# Minibinder design against a Bacteroidales ECF-type sigma factor

The target is an ECF-type RNA polymerase sigma factor from Bacteroidales, possibly a single domain of it. Its site is a helical surface that combines hydrophobic side chains with polar and acidic ones.

Target sequence: MEDLEREMLLIAQGNELAFNSFMNRYMDGLYYHSYGILYNKEMAEEIVSDVFLEVWKNRKKIVEVENMKAWLNTLVYRKSISYLRKEKKRHLDVSMDEMTQFCFPVTETPADHMISVEEMRSLQLAIEALPPKCKHVFFLAKIERVPYQQIAEMLDISLATVNYHIGFAMTTLKKKLKHG

Starting 70-residue minibinder: MLEPFADDPVMRRFAERLEARPDVDFSTSEGYRAARRELAEVLREYPGVEPNREGRGRADYVYIMVAARR

All structures are predicted, and every effect described here comes from a computed assessment of the interface rather than a measurement.

Initially, binder helix 3 lies against the target's hydrophobic patch of Phe19, Met23, Phe52, Leu53 and Trp56. Helix 2 faces target Glu45, Glu46 and Ser49, and the binder's N-terminal loop meets target Glu16 and Leu17.

## Helix 2 and the acidic edge

The first variant changes binder arginine 33 to isoleucine. Taken alone, this mutation is predicted to make binding far weaker than in the starting design. Arg33, on helix 2, only grazes target Met43 and Glu46, yet with isoleucine no reliable complex emerges. A positive charge may matter beside this acidic surface even without close contact.

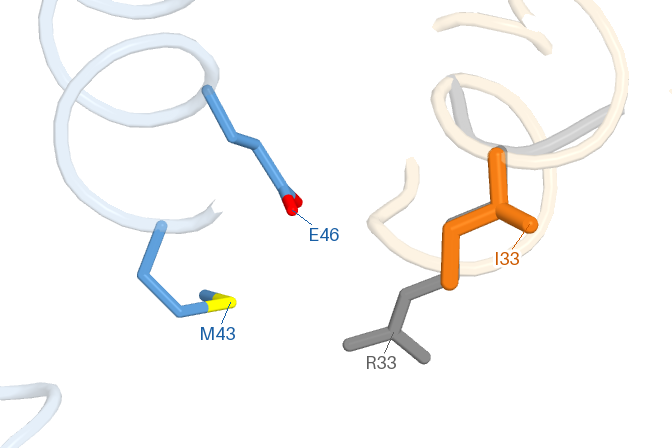
Arginine 33 to isoleucine near target Met43 and Glu46, with the old side chain gray, the new one orange and target residues blue. These views use one predicted model apiece and draw its polar contacts as dashes; the text follows the consensus of the predictions, so the two can differ.

## Helix 3 and the hydrophobic patch

The variant with glycine 55 to glutamine, isoleucine 64 to arginine and alanine 67 to valine shows much poorer predicted binding. In the original helix 3, Ile64 nestles against target Phe19, Met23, Phe52 and Leu53, Ala67 touches Leu53, and Gly55 has no stable partner. The variant cannot be placed with confidence, plausibly because arginine brings a charge into the hydrophobic patch.

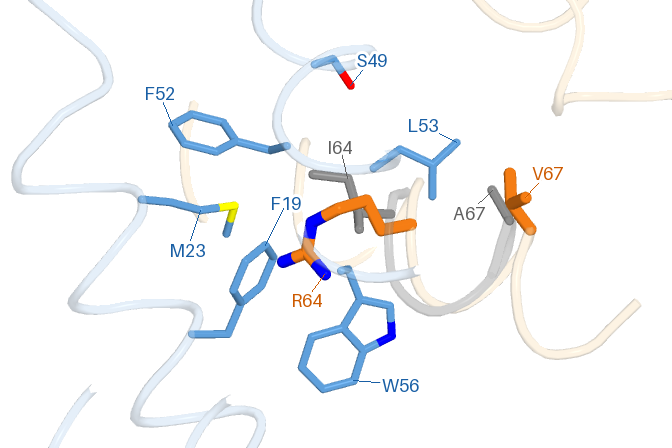
Isoleucine 64 to arginine and alanine 67 to valine, with target Phe19, Met23, Phe52 and Leu53.

According to the model, combining proline 4 to phenylalanine, serine 29 to proline, tyrosine 61 to alanine and methionine 65 to alanine likely diminishes binding. Binder Pro4 rests on target Glu16 and Leu17, and Ser29 hydrogen-bonds to target Glu46. Tyr61 and Met65 together cover target Glu16, Phe19, Asn20, Met23 and Trp56. Alanines would give up much of that packing, and proline lacks serine's hydroxyl, which may explain the variant's uncertain placement.

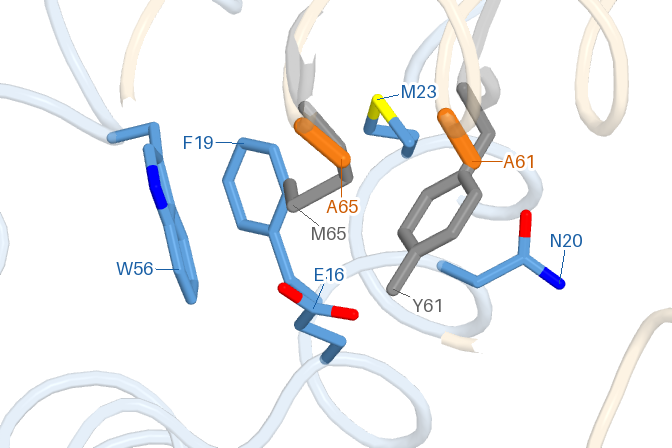
Tyrosine 61 and methionine 65 to alanine, with target Glu16, Phe19, Asn20, Met23 and Trp56.

Taken together, arginine 36 to tyrosine, arginine 56 to glutamine, aspartate 60 to glutamate and arginine 69 to proline are expected to loosen binding greatly. Binder Arg36 forms a salt bridge with target Glu45, while Asp60 touches target Met27 and hydrogen-bonds to Ser49. The other two arginines have no steady contacts here. No dependable complex results, perhaps through lost positive charge, the longer acid or a proline disturbing the end of helix 3.

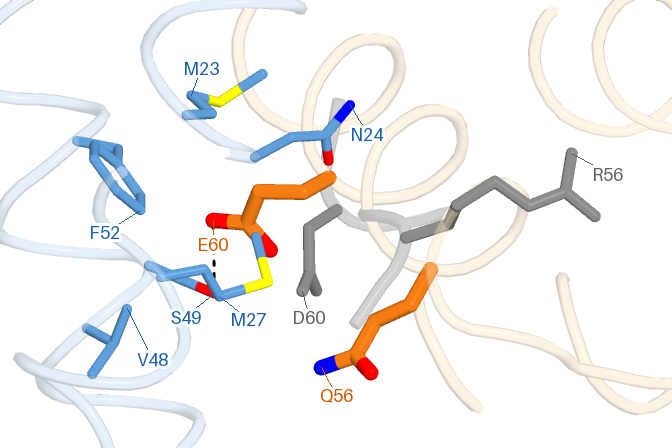
Aspartate 60 to glutamate and arginine 56 to glutamine, with target Met23, Met27 and Ser49.

A variant carrying proline 4 to glutamine, serine 27 to aspartate, arginine 56 to threonine and aspartate 60 to lysine shows far poorer computed binding. Its position on the target is unresolved. Binder loop residue Ser27 brushes target Asp50, Leu53 and Lys57, so an aspartate there could be repelled by Asp50. The other changes may disturb Pro4's packing and Asp60's hydrogen bond to target Ser49.

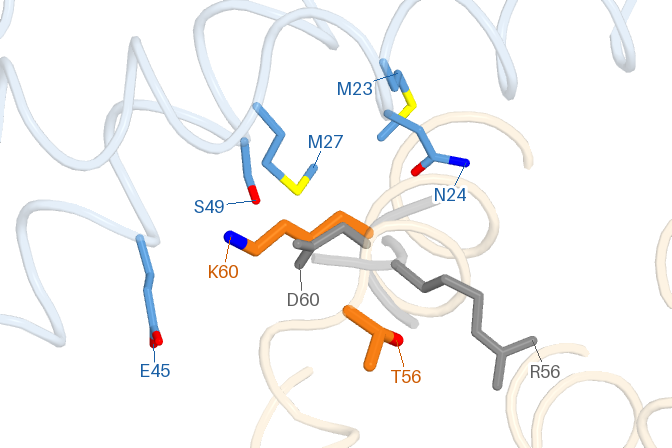
Aspartate 60 to lysine and arginine 56 to threonine, overlaid on the earlier pose near target Met27, Glu45 and Ser49.

From what the model says, tyrosine 32 to histidine, isoleucine 64 to methionine, methionine 65 to tyrosine and alanine 67 to valine together likely diminish binding sharply. Binder Tyr32 lies against target Glu46 and Ser49, and the other three meet the hydrophobic patch. Their replacements remain largely hydrophobic, so the lack of a convincing complex suggests that shape matters, although losing Tyr32 could also be responsible.

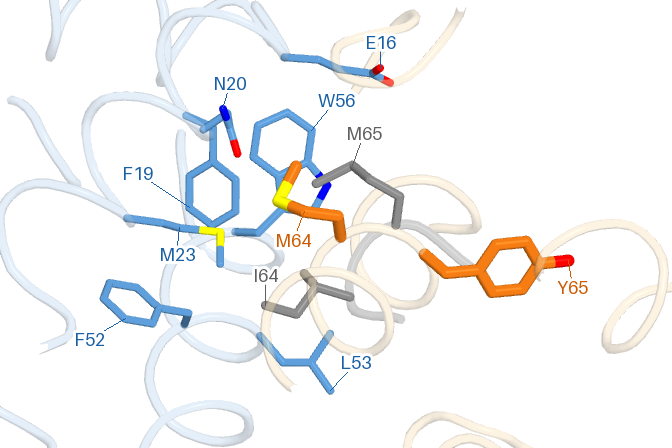
Isoleucine 64 to methionine and methionine 65 to tyrosine, overlaid on the earlier pose near target Phe19, Phe52 and Trp56.

Taken alone, isoleucine 64 to phenylalanine gives a variant predicted to bind far less tightly than the starting design, still the best so far. Replacing the branched side chain among target Phe19, Met23, Phe52 and Leu53 is enough to leave the docking uncertain. The ring is probably too large or the wrong shape for this spot.

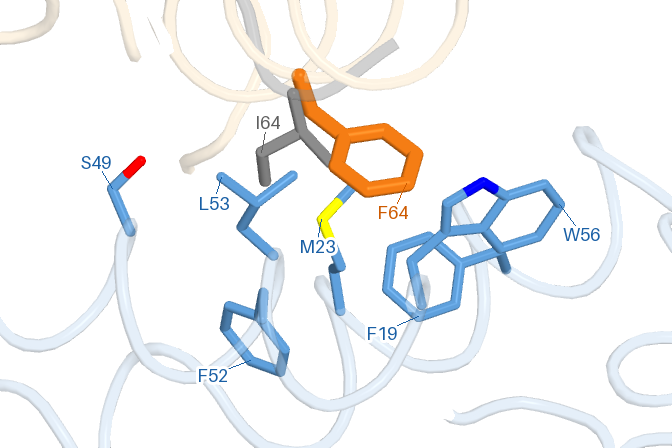
Isoleucine 64 to phenylalanine, with target Phe19, Met23, Phe52, Leu53 and Trp56.

## The N-terminal loop and the helical face

The variant with methionine 1 to leucine, glutamate 3 to arginine, asparagine 52 to threonine and glycine 55 to leucine shows better predicted binding. Binder Leu1 now leans on target Glu16, where methionine had no lasting contact, and the unchanged Phe5 gains packing against target Asn20. Arg3 only skims Glu16, but replacing an acid there may relieve repulsion. Positions 52 and 55 make no steady target contact before or after. No single mutation can be credited, and all four carry forward.

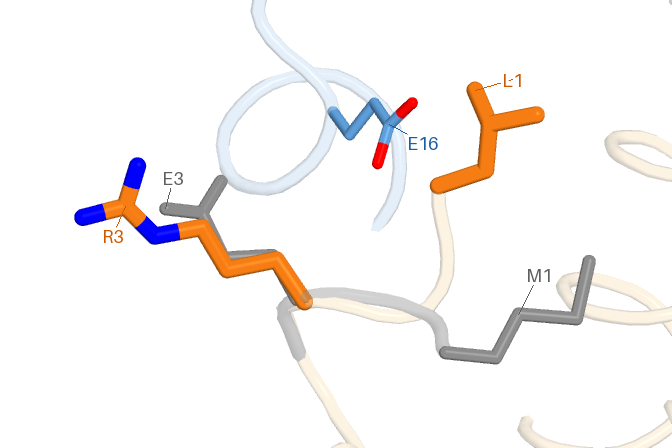
Methionine 1 to leucine and glutamate 3 to arginine near target Glu16, with the old binder overlaid on the new pose.

The model indicates that phenylalanine 5 to isoleucine, serine 29 to glutamate, aspartate 60 to phenylalanine and alanine 67 to asparagine together likely weaken binding severely. The original residues contact target Asn20, Glu46, Ser49 and Leu53, respectively, and the variant finds no clear placement. Glu29 would face another acid and Phe60 cannot keep aspartate's hydrogen bond, so either could contribute.

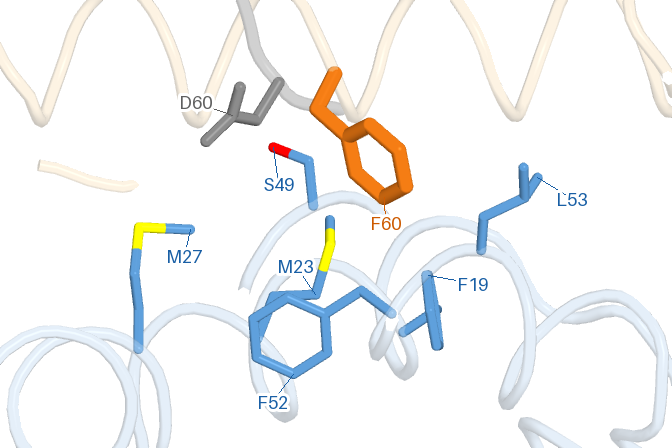
Aspartate 60 to phenylalanine, with target Met23, Met27 and Ser49.

With arginine 3 to lysine, tyrosine 32 to threonine, arginine 53 to alanine and isoleucine 64 to serine, the binder is expected to hold far less tightly than the best design so far. In that design, Arg53 on helix 3 forms a salt bridge with target Asp28, and Ile64 also reaches target Trp56. The variant's complex is uncertain. Losing that bridge and shrinking Tyr32 and Ile64 seem likelier causes than the conservative change at position 3.

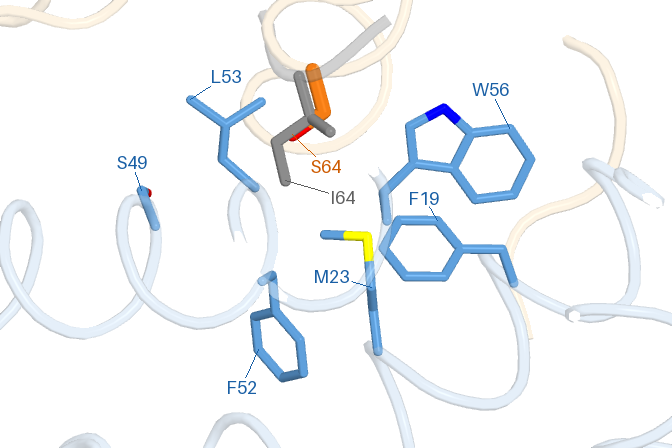
Isoleucine 64 to serine, overlaid on the earlier pose near target Phe19, Met23, Phe52, Leu53 and Trp56.

The variant combining proline 4 to phenylalanine, arginine 56 to alanine and aspartate 60 to phenylalanine shows much poorer modelled binding. In the best design so far, Pro4 touches target Leu17, and Arg56 pairs with target Glu45 despite the nearby positive charge of target Lys41. No trustworthy arrangement emerges, possibly because both this salt bridge and Asp60's hydrogen bond are removed.

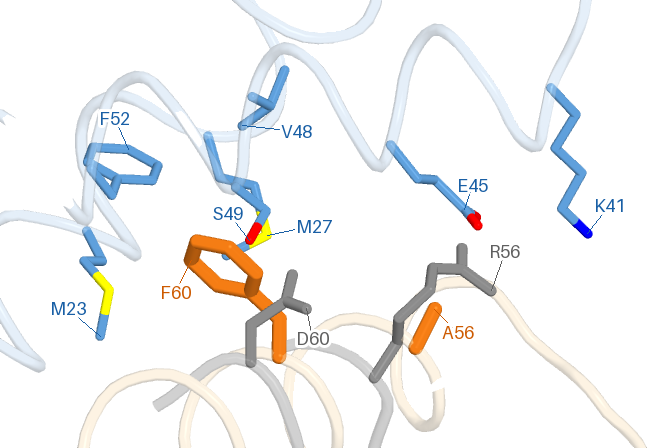
Aspartate 60 to phenylalanine and arginine 56 to alanine, with target Met27, Lys41, Glu45 and Ser49.

By the model's account, leucine 1 to lysine, serine 29 to histidine and aspartate 60 to tyrosine likely reduce binding greatly. Binder His29 keeps the hydrogen bond to target Glu46. Tyr60 lies against target Met27, Glu45 and Ser49, trading the Ser49 hydrogen bond for one to the Glu45 backbone. However, Lys1 loses target Glu16, binder Arg33 loses a salt bridge to Glu46, and binder Tyr61 and Ile64 lose their packing on target Phe19 and Met23, respectively. The larger side chains may gain local contacts at the expense of the overall fit.

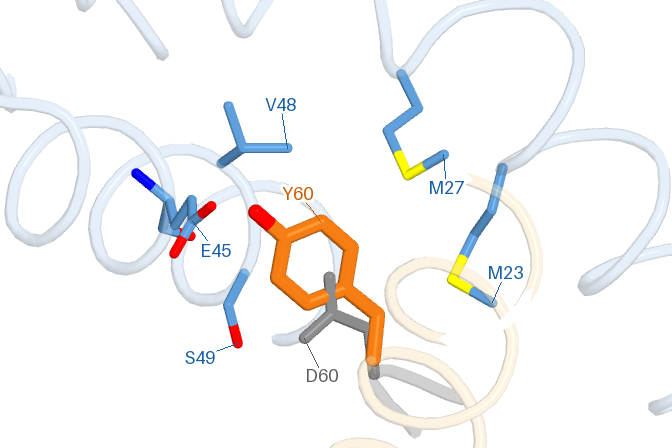
Aspartate 60 to tyrosine, with target Met27, Glu45 and Ser49.

Taken together, leucine 1 to lysine, serine 27 to glutamine, methionine 65 to isoleucine and alanine 67 to tryptophan are predicted to make binding far weaker. Binder Met65 fits against target Glu16, Phe19 and Trp56, and Ala67 sits beside target Leu53. The variant has no well-defined docking. Isoleucine may lack methionine's reach, and tryptophan may crowd a space that suits alanine.

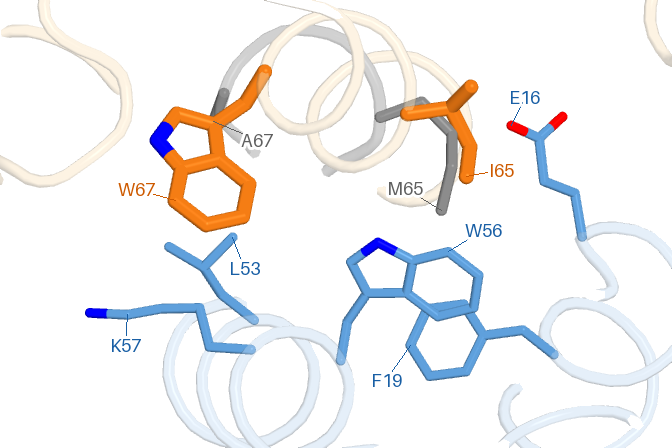
Methionine 65 to isoleucine and alanine 67 to tryptophan, with target Glu16, Phe19, Leu53 and Trp56.

## Around target Asn20 and Ser49

The variant with phenylalanine 5 to tyrosine, aspartate 7 to asparagine and alanine 40 to arginine shows better computed binding. Binder Tyr5 keeps the packing against target Asn20 and adds a hydrogen bond to it. Positions 7, in the loop, and 40, on helix 2, have no stable target partner in either design, but both mutations make the binder more positive, which may suit the acidic site. These contributions cannot be separated, and all three mutations are kept.

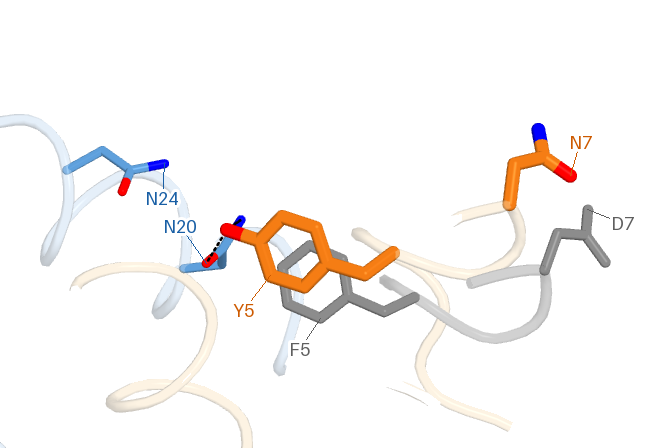
Phenylalanine 5 to tyrosine and aspartate 7 to asparagine, with target Asn20 and Asn24.

From what the model says, tyrosine 63 to arginine likely enhances binding. In the best design so far, this helix 3 tyrosine has only slight contact with target Ser49 and Leu53, whereas arginine hydrogen-bonds to Ser49. Binder Asp60 gains packing against Ser49 and Arg69 gains a salt bridge to target Glu16, while Ala67 leaves target Leu53. This suggests a small resettling of the helix. The mutation is kept.

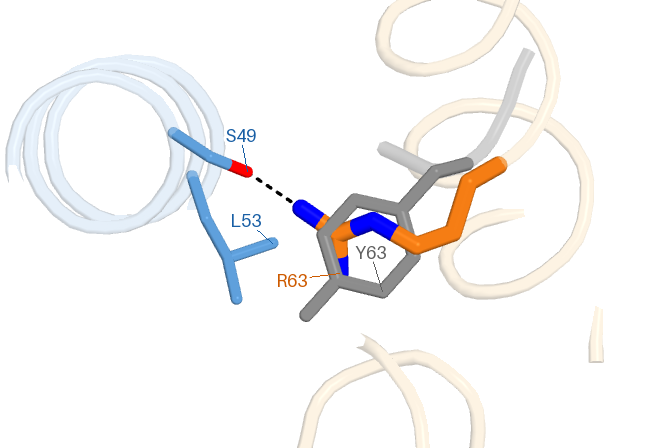
Tyrosine 63 to arginine, with target Ser49 and Leu53.

## The whole interface

The best design overall carries Leu1, Arg3, Tyr5, Asn7, Arg40, Thr52, Leu55 and Arg63. It is predicted to bind far better than the start, with a confidently modelled interface.

Final sequence: LLRPYANDPVMRRFAERLEARPDVDFSTSEGYRAARRELREVLREYPGVEPTRELRGRADYVRIMVAARR

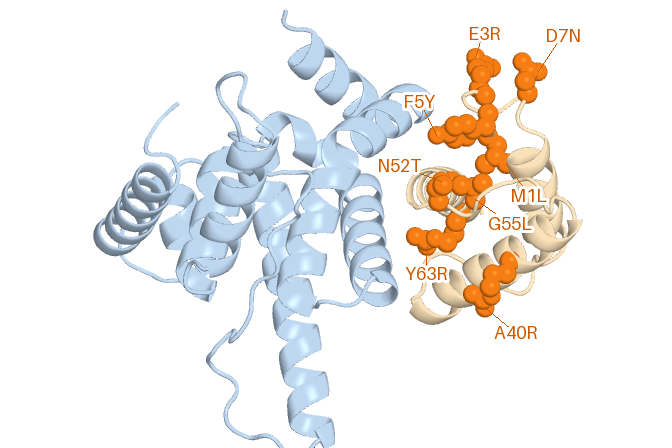
The final complex, with the target pale blue, the binder pale orange and side chains that differ from the start as orange spheres.

The predictions favor a closely fitted core of binder Tyr61, Ile64 and Met65 on the target's hydrophobic patch. The evidence is clearest for isoleucine at 64, where phenylalanine alone is very costly. Around this core they favor arginines, with binder positions 33, 53 and 69 facing target Glu46, Asp28 and Glu16, respectively, and 36 and 56 facing Glu45. Hydrogen bonds run from binder Tyr5 to target Asn20, from Ser29 to Glu46, and from Asp60 and Arg63 to Ser49, while binder Pro4 and Tyr32 add packing.

The predictions argue against replacing Ile64 or trading Arg33 for a hydrophobic residue such as isoleucine. They also caution against replacing Asp60, trimming Tyr61 and Met65, or enlarging Ala67, although those changes appear only alongside other mutations.